The target is elongation factor 1-beta from Candidatus Pacearchaeota.

Target sequence: MIIAQLKVMPSSPEDDLTKIESNVTKKLEELEAKLHKNERQPIAFGLNALIFTILWPDKRSLDIVEEEIAKIDNVQSAEIIDARRAVG

Starting nanobody, numbered sequentially along the chain: QVKLQESGGGLVQPGGSLRLSCASSVPNVKFFITGWYRQAPGKQRELVAGIFNYGQTLYADSVKGRFTISRDDAKNTVFLQMNSLTTEDTAVYYCNALLLEKGYSYNYWGQGTQVTVSS

Folding the sequences together gives this model.
Amino acid sequence: MIIAQLKVMPSSPEDDLTKIESNVTKKLEELEAKLHKNERQPIAFGLNALIFTILWPDKRSLDIVEEEIAKIDNVQSAEIIDARRAVG
Amino acid sequence: QVKLQESGGGLVQPGGSLRLSCASSVPNVKFFITGWYRQAPGKQRELVAGIFNYGQTLYADSVKGRFTISRDDAKNTVFLQMNSLTTEDTAVYYCNALLLEKGYSYNYWGQGTQVTVSS
């Protein structure tokens, strides 16, 4: 299993962060990712990054996560910023 | 190395105009948003205006209708047109650019340009 952090940048500071978080969570469930937590990180110009910590199978590429989450409304970018193998 | 260079500050009478420029030293860098903050003596730095790479703009309430932000991609430069200036606009104006790269956020600041509005 891989523990990964997905960083999602909204397209505007006026976007509804709760709605974006809900839509991302739903998509992660559809992709069979296990969500451990999400958090908000203030950046600049009133923008917040959304950080999702997920558990993901070793055999599957994380590229599909980035690709599918980036298609969600009001998402500017979605990128894996850390990925490490879980022991055991 | 990304560097931001502001220009166009100076001394102007109330009601006058100035145009600030912020030029990037690296022409191949695509910032997500570029804009200005300002800081008056004894006050906290505040957002003035920003322009996204997709063209949308934002403004502080205190400058709406008087200031216009724009971008010239060919010159790698963002402009702030400041009209109807008042003494309350006196501050050091700092260019700031946010770069999103490989999942990381990078803020770059200019050195600042002084704008002084006095009678």
């Amino acid at each position: 299993m891989i523990i990964a952090q997905l960083k999602v940048m909204p397209s505007s500071p006026e976007d509804d962060l709760t709605k974006i978080e809900s839509n991302v969570t739903k998509k992660l469930e559809e992709l069979e990712a296990k969500l451990h937590k999400n958090e908000r990180q203030p950046i600049a110009f009133g923008l917040n990054a959304l950080i999702f910590t997920i558990l993901w199978p070793d055999k599957r590429s994380l590229d599909i996560v980035e690709e599918e989450i980036a298609k969600i409304d009001n998402v500017q970018s979605a990128e894996i910023i850390d990925a490490r193998r879980a022991v055991g | 190395q990304v560097k931001l260079q502001e220009s166009g500050g100076g001394l102007v009478q109330p009601g006058g105009s100035l145009r600030l420029s912020c030029a990037s030293s690296v022409p191949n860098v695509k910032f997500f948003i570029t804009g200005w903050y300002r800081q008056a003596p004894g006050k906290q730095r505040e957002l003035v205006a920003g322009i996204f790479n997709y063209g949308q703009t934002l403004y502080a309430d205190s400058v709406k209708g008087r200031f216009t932000i724009s971008r010239d991609d060919a010159k790698n430069t963002v402009f702030l047109q400041m009209n109807s200036l008042t003494t309350e606009d006196t501050a050091v104006y700092y260019c700031n650019a946010l770069l999103l790269e490989k999942g990381y956020s990078y803020n770059y600041w200019g050195q600042g340009t002084q704008v002084t509005v006095s009678s």

All structures and binding effects described here are predictions from computer-built interfaces, not measurements.

## Variant 1: L58P

L58P, in CDR2, is strongly disfavored by the calculation relative to the parent, the best design so far. The binder's Leu58 rests against target Pro13, whereas the proline variant cannot be placed reliably on the target. Proline shortens the side chain's reach and restricts the backbone, and either could be responsible.

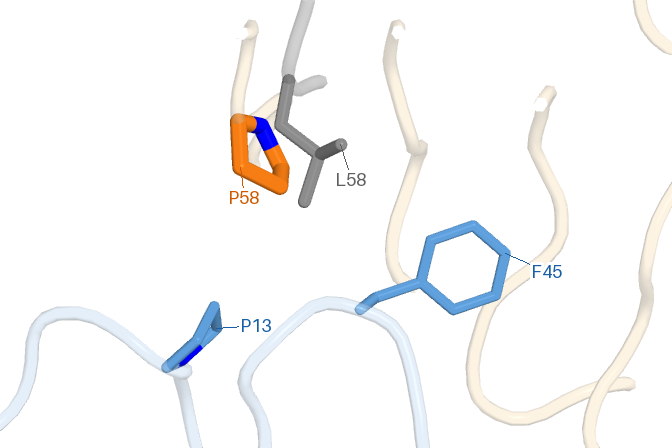
L58P near target Pro13 and Phe45, with the old side chain gray, the new one orange and target residues blue. In every panel, a dashed line is a polar contact in that particular model; the description keeps to bonds found in a majority of the models.

## Variant 2: K102R

K102R, in CDR3, leaves predicted binding essentially unchanged. Lys102 hydrogen-bonds through its backbone to target Glu79, which Arg102 only grazes. Both side chains are positive, and the weakened contact seems to matter little. The parent keeps lysine.

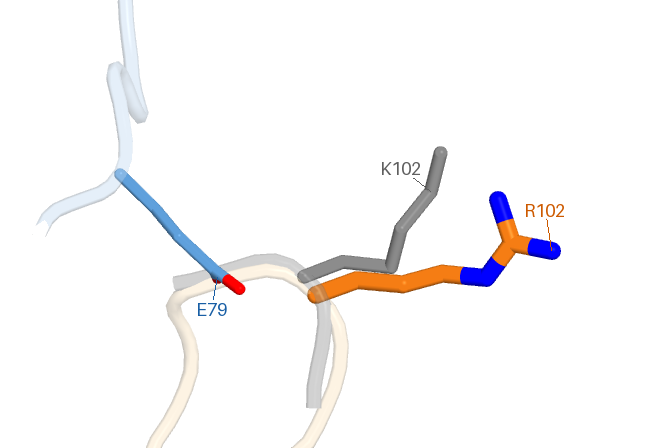
K102R beside target Glu79.

## Variant 3: N107Y

The CDR3 mutation N107Y is predicted to impair binding. Asn107 lies at the fringe of target Ile43 and Ala44, and with tyrosine the model is unsure how the proteins meet. The ring may be too bulky, though such faint original contacts explain little.

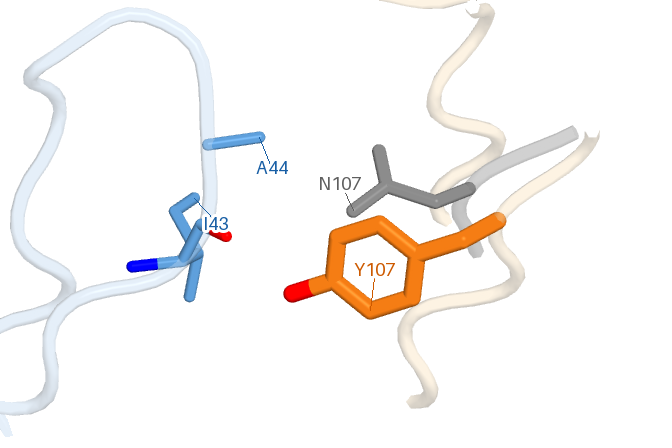
N107Y near target Ile43 and Ala44.

## Variant 4: G103Q

The calculation disfavors G103Q, also in CDR3. The backbone of Gly103 hydrogen-bonds to target Lys7 and Glu79, while the glutamine variant has no dependable binding geometry. Glycine allows close approach and unusual backbone angles, which these bonds may require.

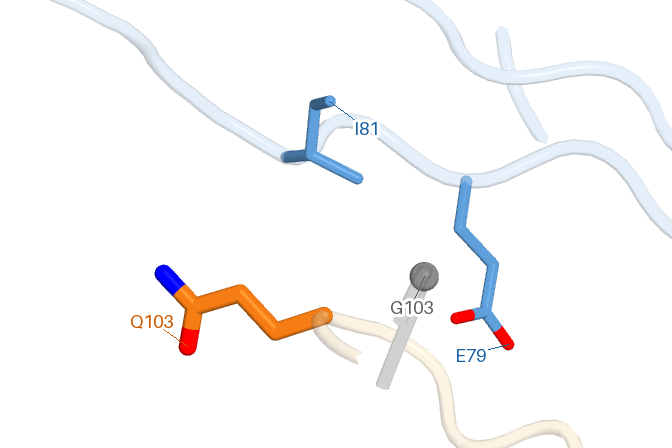
G103Q laid onto the parent's pose, near target Glu79 and Ile81.

## Variant 5: G103Y

G103Y is predicted to impair binding as well. The glycine's bonds to target Lys7 and Glu79 again give way to an uncertain complex. Since an aromatic ring and a flexible polar chain both fare poorly, the likely problem is having a sizable side chain here at all.

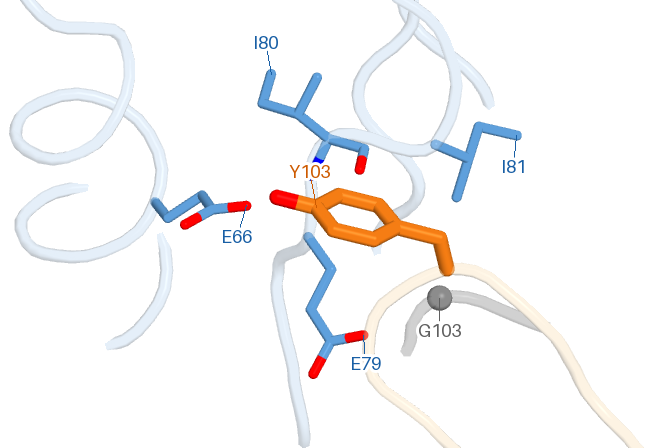
G103Y laid onto the parent's pose, near target Glu66, Glu79, Ile80 and Ile81.

## Variant 6: G50Y

In CDR2, G50Y is predicted to impair binding severely. Gly50 makes only glancing contact with target Phe45, and tyrosine leaves the nanobody without a well-defined placement. The binder's Ile33, Tyr37, Leu47 and Asn96 already surround Phe45, so a new ring probably competes for occupied space.

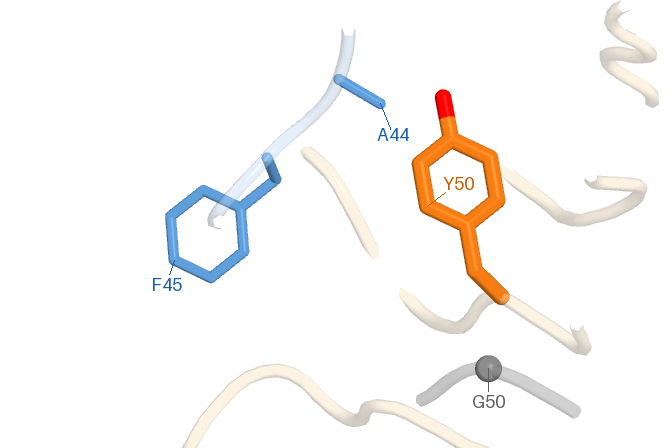
G50Y near target Ala44 and Phe45.

## Variant 7: G50W

G50W is heavily disfavored by the calculation too. Tryptophan replaces the glycine's light touch on target Phe45 with a still larger ring system, and no trustworthy complex emerges. This supports the idea that position 50 must leave room for the target's own ring.

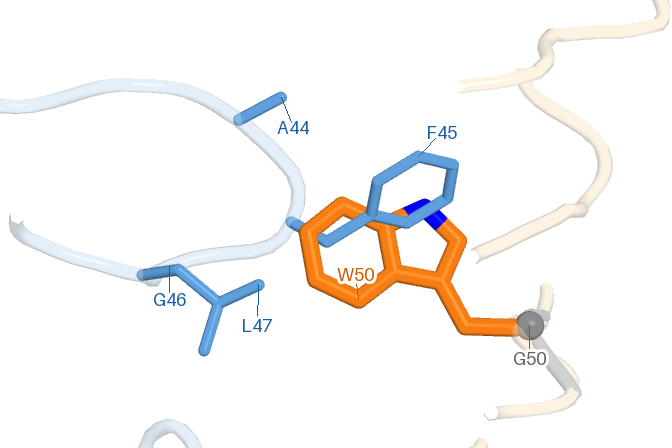
G50W laid onto the parent's pose, near target Ala44, Phe45, Gly46 and Leu47.

## Variant 8: F52W

The CDR2 mutation F52W is disfavored by the calculation. Phe52 lies against target Pro13, a common pairing of an aromatic face with a proline ring. With tryptophan the binding arrangement becomes doubtful, suggesting that the wider side chain does not fit.

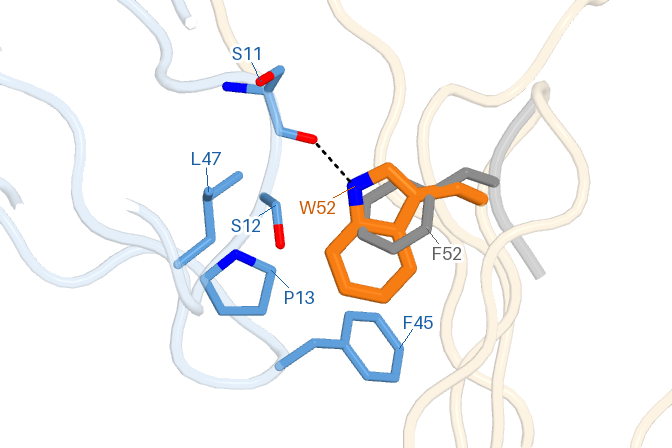
F52W among target Ser11, Ser12, Pro13, Phe45 and Leu47.

## Variant 9: I33V

I33V, in CDR1, is predicted to improve binding. Valine keeps the isoleucine's hydrophobic contact with target Phe45, and the binder's Phe52 now also reaches target Leu47. Removing a methyl group may let the surfaces settle closer together. This variant becomes the parent.

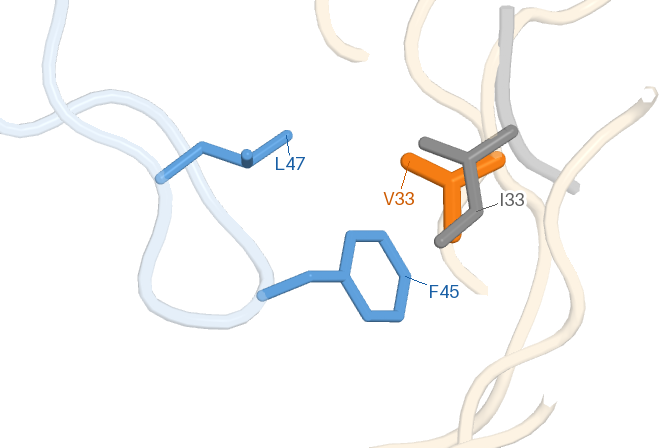
I33V beside target Phe45 and Leu47.

## Variant 10: F52V

The calculation strongly disfavors F52V. In the new parent, Phe52 spans target Pro13 and Leu47, but with valine the model finds no convincing way to seat the nanobody. A short, branched side chain probably cannot bridge these residues.

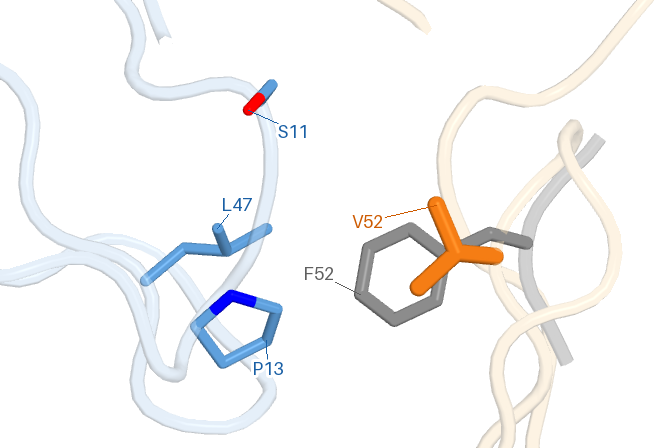
F52V near target Ser11, Pro13 and Leu47.

## Variant 11: F52L

F52L is predicted to impair binding. Leucine merely brushes target Ser11, Ser12 and Pro13, giving up the ring's firm contact with target Pro13 and Leu47. With larger and smaller replacements both disfavored, this site appears to select for phenylalanine's size and flat shape as well as its hydrophobicity.

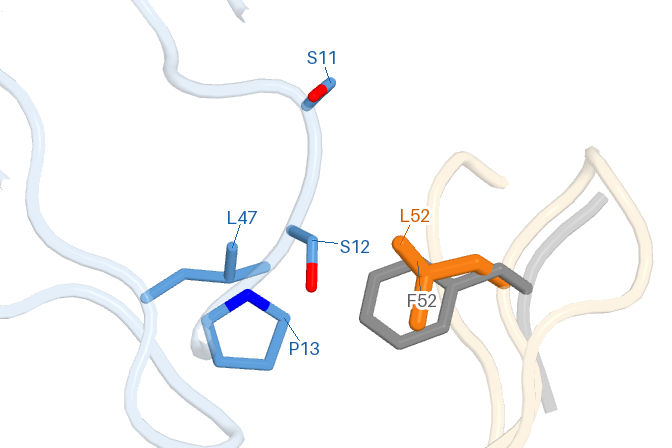
F52L near target Ser11, Ser12, Pro13 and Leu47.

## Variant 12: L58I

The calculation favors L58I. In the current parent, Leu58 only skims target Pro13 and Phe45, while Ile58 sits snugly against both. The two side chains are isomers, so the gain likely comes from shape: isoleucine branches nearer the backbone and presents its carbons differently. The mutation is carried forward.

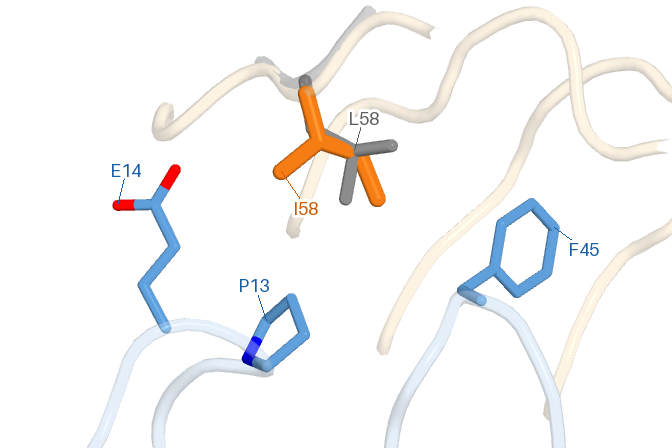
L58I beside target Pro13, Glu14 and Phe45.

## Variant 13: N96R

Binding is predicted to improve with N96R, in CDR3. Asn96 contacts target Phe45. Arginine retains that contact, extends along target Ala44 and hydrogen-bonds to the backbone of target Ile43. Its long stem and polar tip plausibly suit a patch that combines nonpolar side chains with accessible backbone. Arg96 joins the parent.

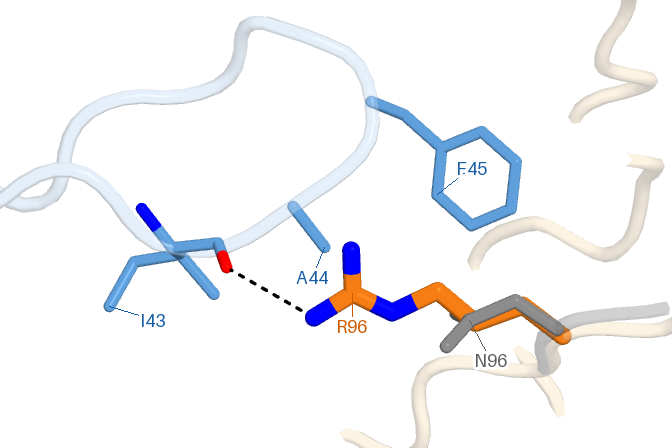
N96R beside target Ile43, Ala44 and Phe45.

## Variant 14: G50S

G50S is favored by the calculation. Like glycine, serine hardly touches target Phe45, and the differences appear elsewhere. The binder's Leu98 gains contact with Phe45, while its Ile58 trades Phe45 for target Glu14. Serine seems small enough to fit where the aromatic rings did not and may help by adjusting its neighbors, although its own contacts do not explain the gain. The mutation is kept.

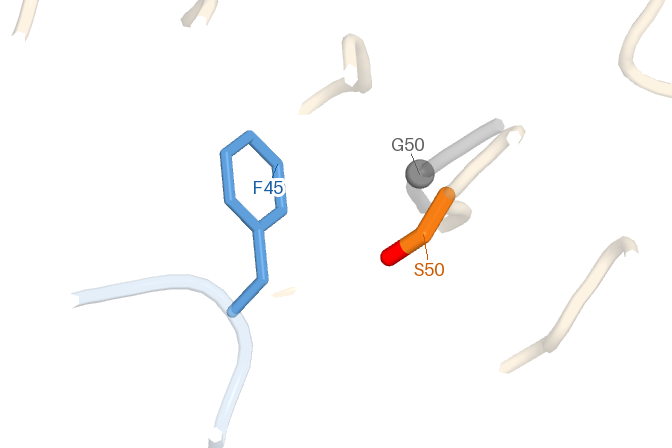
G50S beside target Phe45.

## Variant 15: L100G

The CDR3 mutation L100G is predicted to impair binding greatly. Leu100 covers target Met9, whereas glycine makes no lasting contact with the target. The binder's Tyr104 picks up target Met9 and Ser77, apparently without making up for the loss. Stripping away the leucine likely exposes hydrophobic surface and may also loosen the loop.

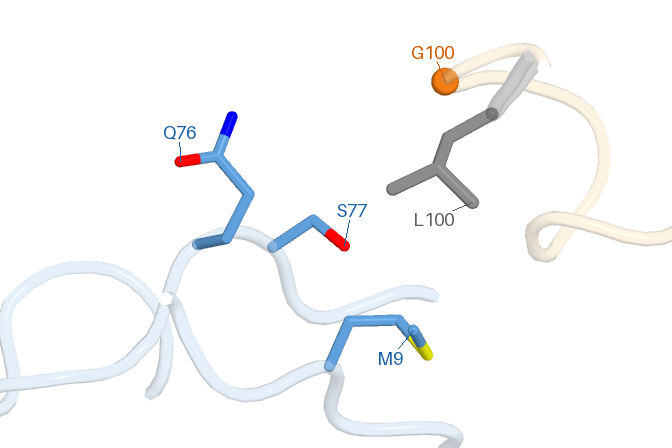
L100G near target Met9, Gln76 and Ser77.

## Variant 16: F32P

F32P, in CDR1, is sharply disfavored by the calculation. Phe32 lies across target Ser11, Leu47 and Gln76, while proline keeps only a faint contact with Gln76. Losing that broad coverage is the likely cause, and proline's backbone restrictions may add to it.

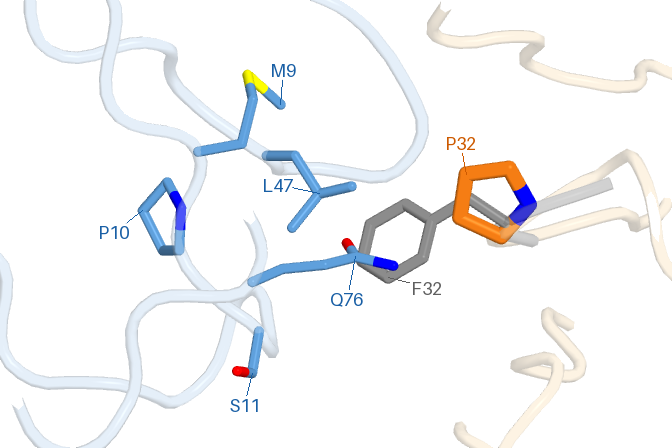
F32P near target Met9, Pro10, Ser11, Leu47 and Gln76.

## Variant 17: Y54F

In CDR2, Y54F is predicted to impair binding. Tyr54 both leans on target Ser11 and hydrogen-bonds to its backbone. Phenylalanine preserves the ring contact but loses the bond. Because the residues differ only by a hydroxyl, the comparison points to that polar link as useful.

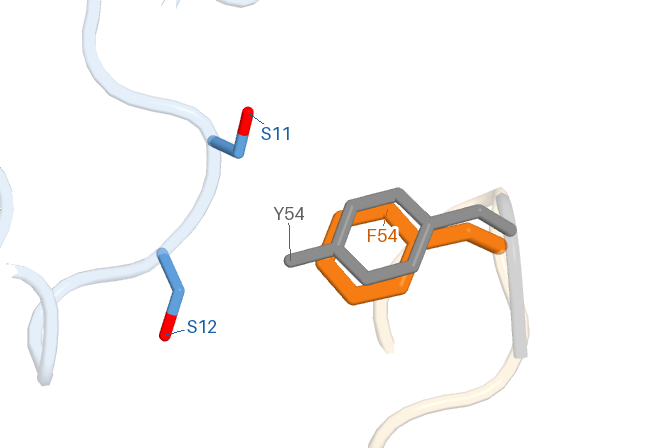
Y54F beside target Ser11 and Ser12.

## Variant 18: I58V

The calculation disfavors I58V. Ile58 fits against target Pro13 and Glu14, which valine scarcely reaches. Valine shares isoleucine's branching but is a carbon shorter. Taken with the leucine and proline results, this suggests that position 58 needs both the branch and the length.

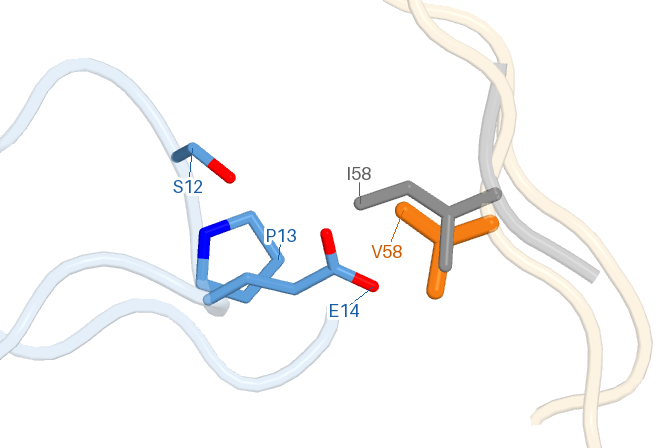
I58V near target Ser12, Pro13 and Glu14.

## What the predictions favor

The best design combines I33V, G50S, L58I and N96R. It is strongly favored over the starting nanobody by the calculation, and its interface is modelled with confidence.

Final sequence: QVKLQESGGGLVQPGGSLRLSCASSVPNVKFFVTGWYRQAPGKQRELVASIFNYGQTIYADSVKGRFTISRDDAKNTVFLQMNSLTTEDTAVYYCRALLLEKGYSYNYWGQGTQVTVSS

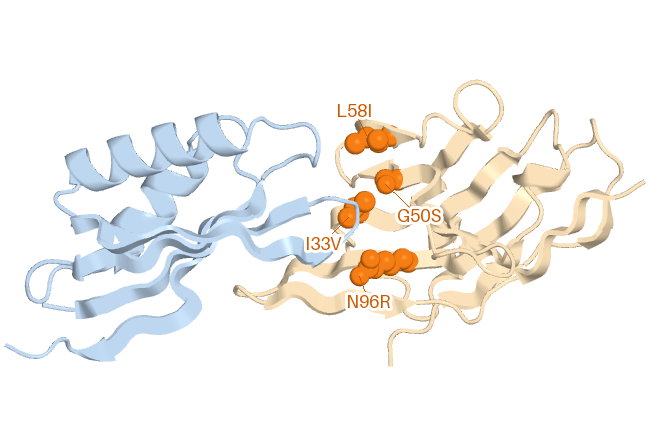
The final complex, with the target pale blue, the binder pale orange and the side chains that differ from the start as orange spheres.

The predictions favor a close-fitting pocket around target Phe45, formed by the binder's Val33, Tyr37, Leu47, Arg96 and Leu98, with Tyr37 also hydrogen-bonding to the Phe45 backbone. A compact hydrophobic residue suits position 33, and a small serine suits position 50. Arg96 keeps its contacts with target Ala44 and Phe45 in the final model but not its bond to Ile43, so its reach may matter more than that bond.

Along the target loop from Ser11 to Glu14, shape and polar links both count. The binder's Phe52 bridges target Pro13 and Leu47, Ile58 meets target Pro13 and Glu14, and Tyr54 supplies a hydroxyl for the Ser11 backbone. The binder's Gln56, never varied, hydrogen-bonds to target Ser12 and Glu14.

On the target's strands, the predictions favor the binder's broad Phe32 ring over Leu47 and Gln76, its hydrophobic Leu100 over Met9, and its Gly103 backbone against Lys7 and Glu79, with Ser105 also bonding to Lys7. Binder position 102 accepts lysine or arginine. The changes to avoid in the binder are large rings at 50 and 107, sizable side chains at 103, proline at 32 or 58, tryptophan at 52, and trimming the side chains at 52, 54, 58 or 100.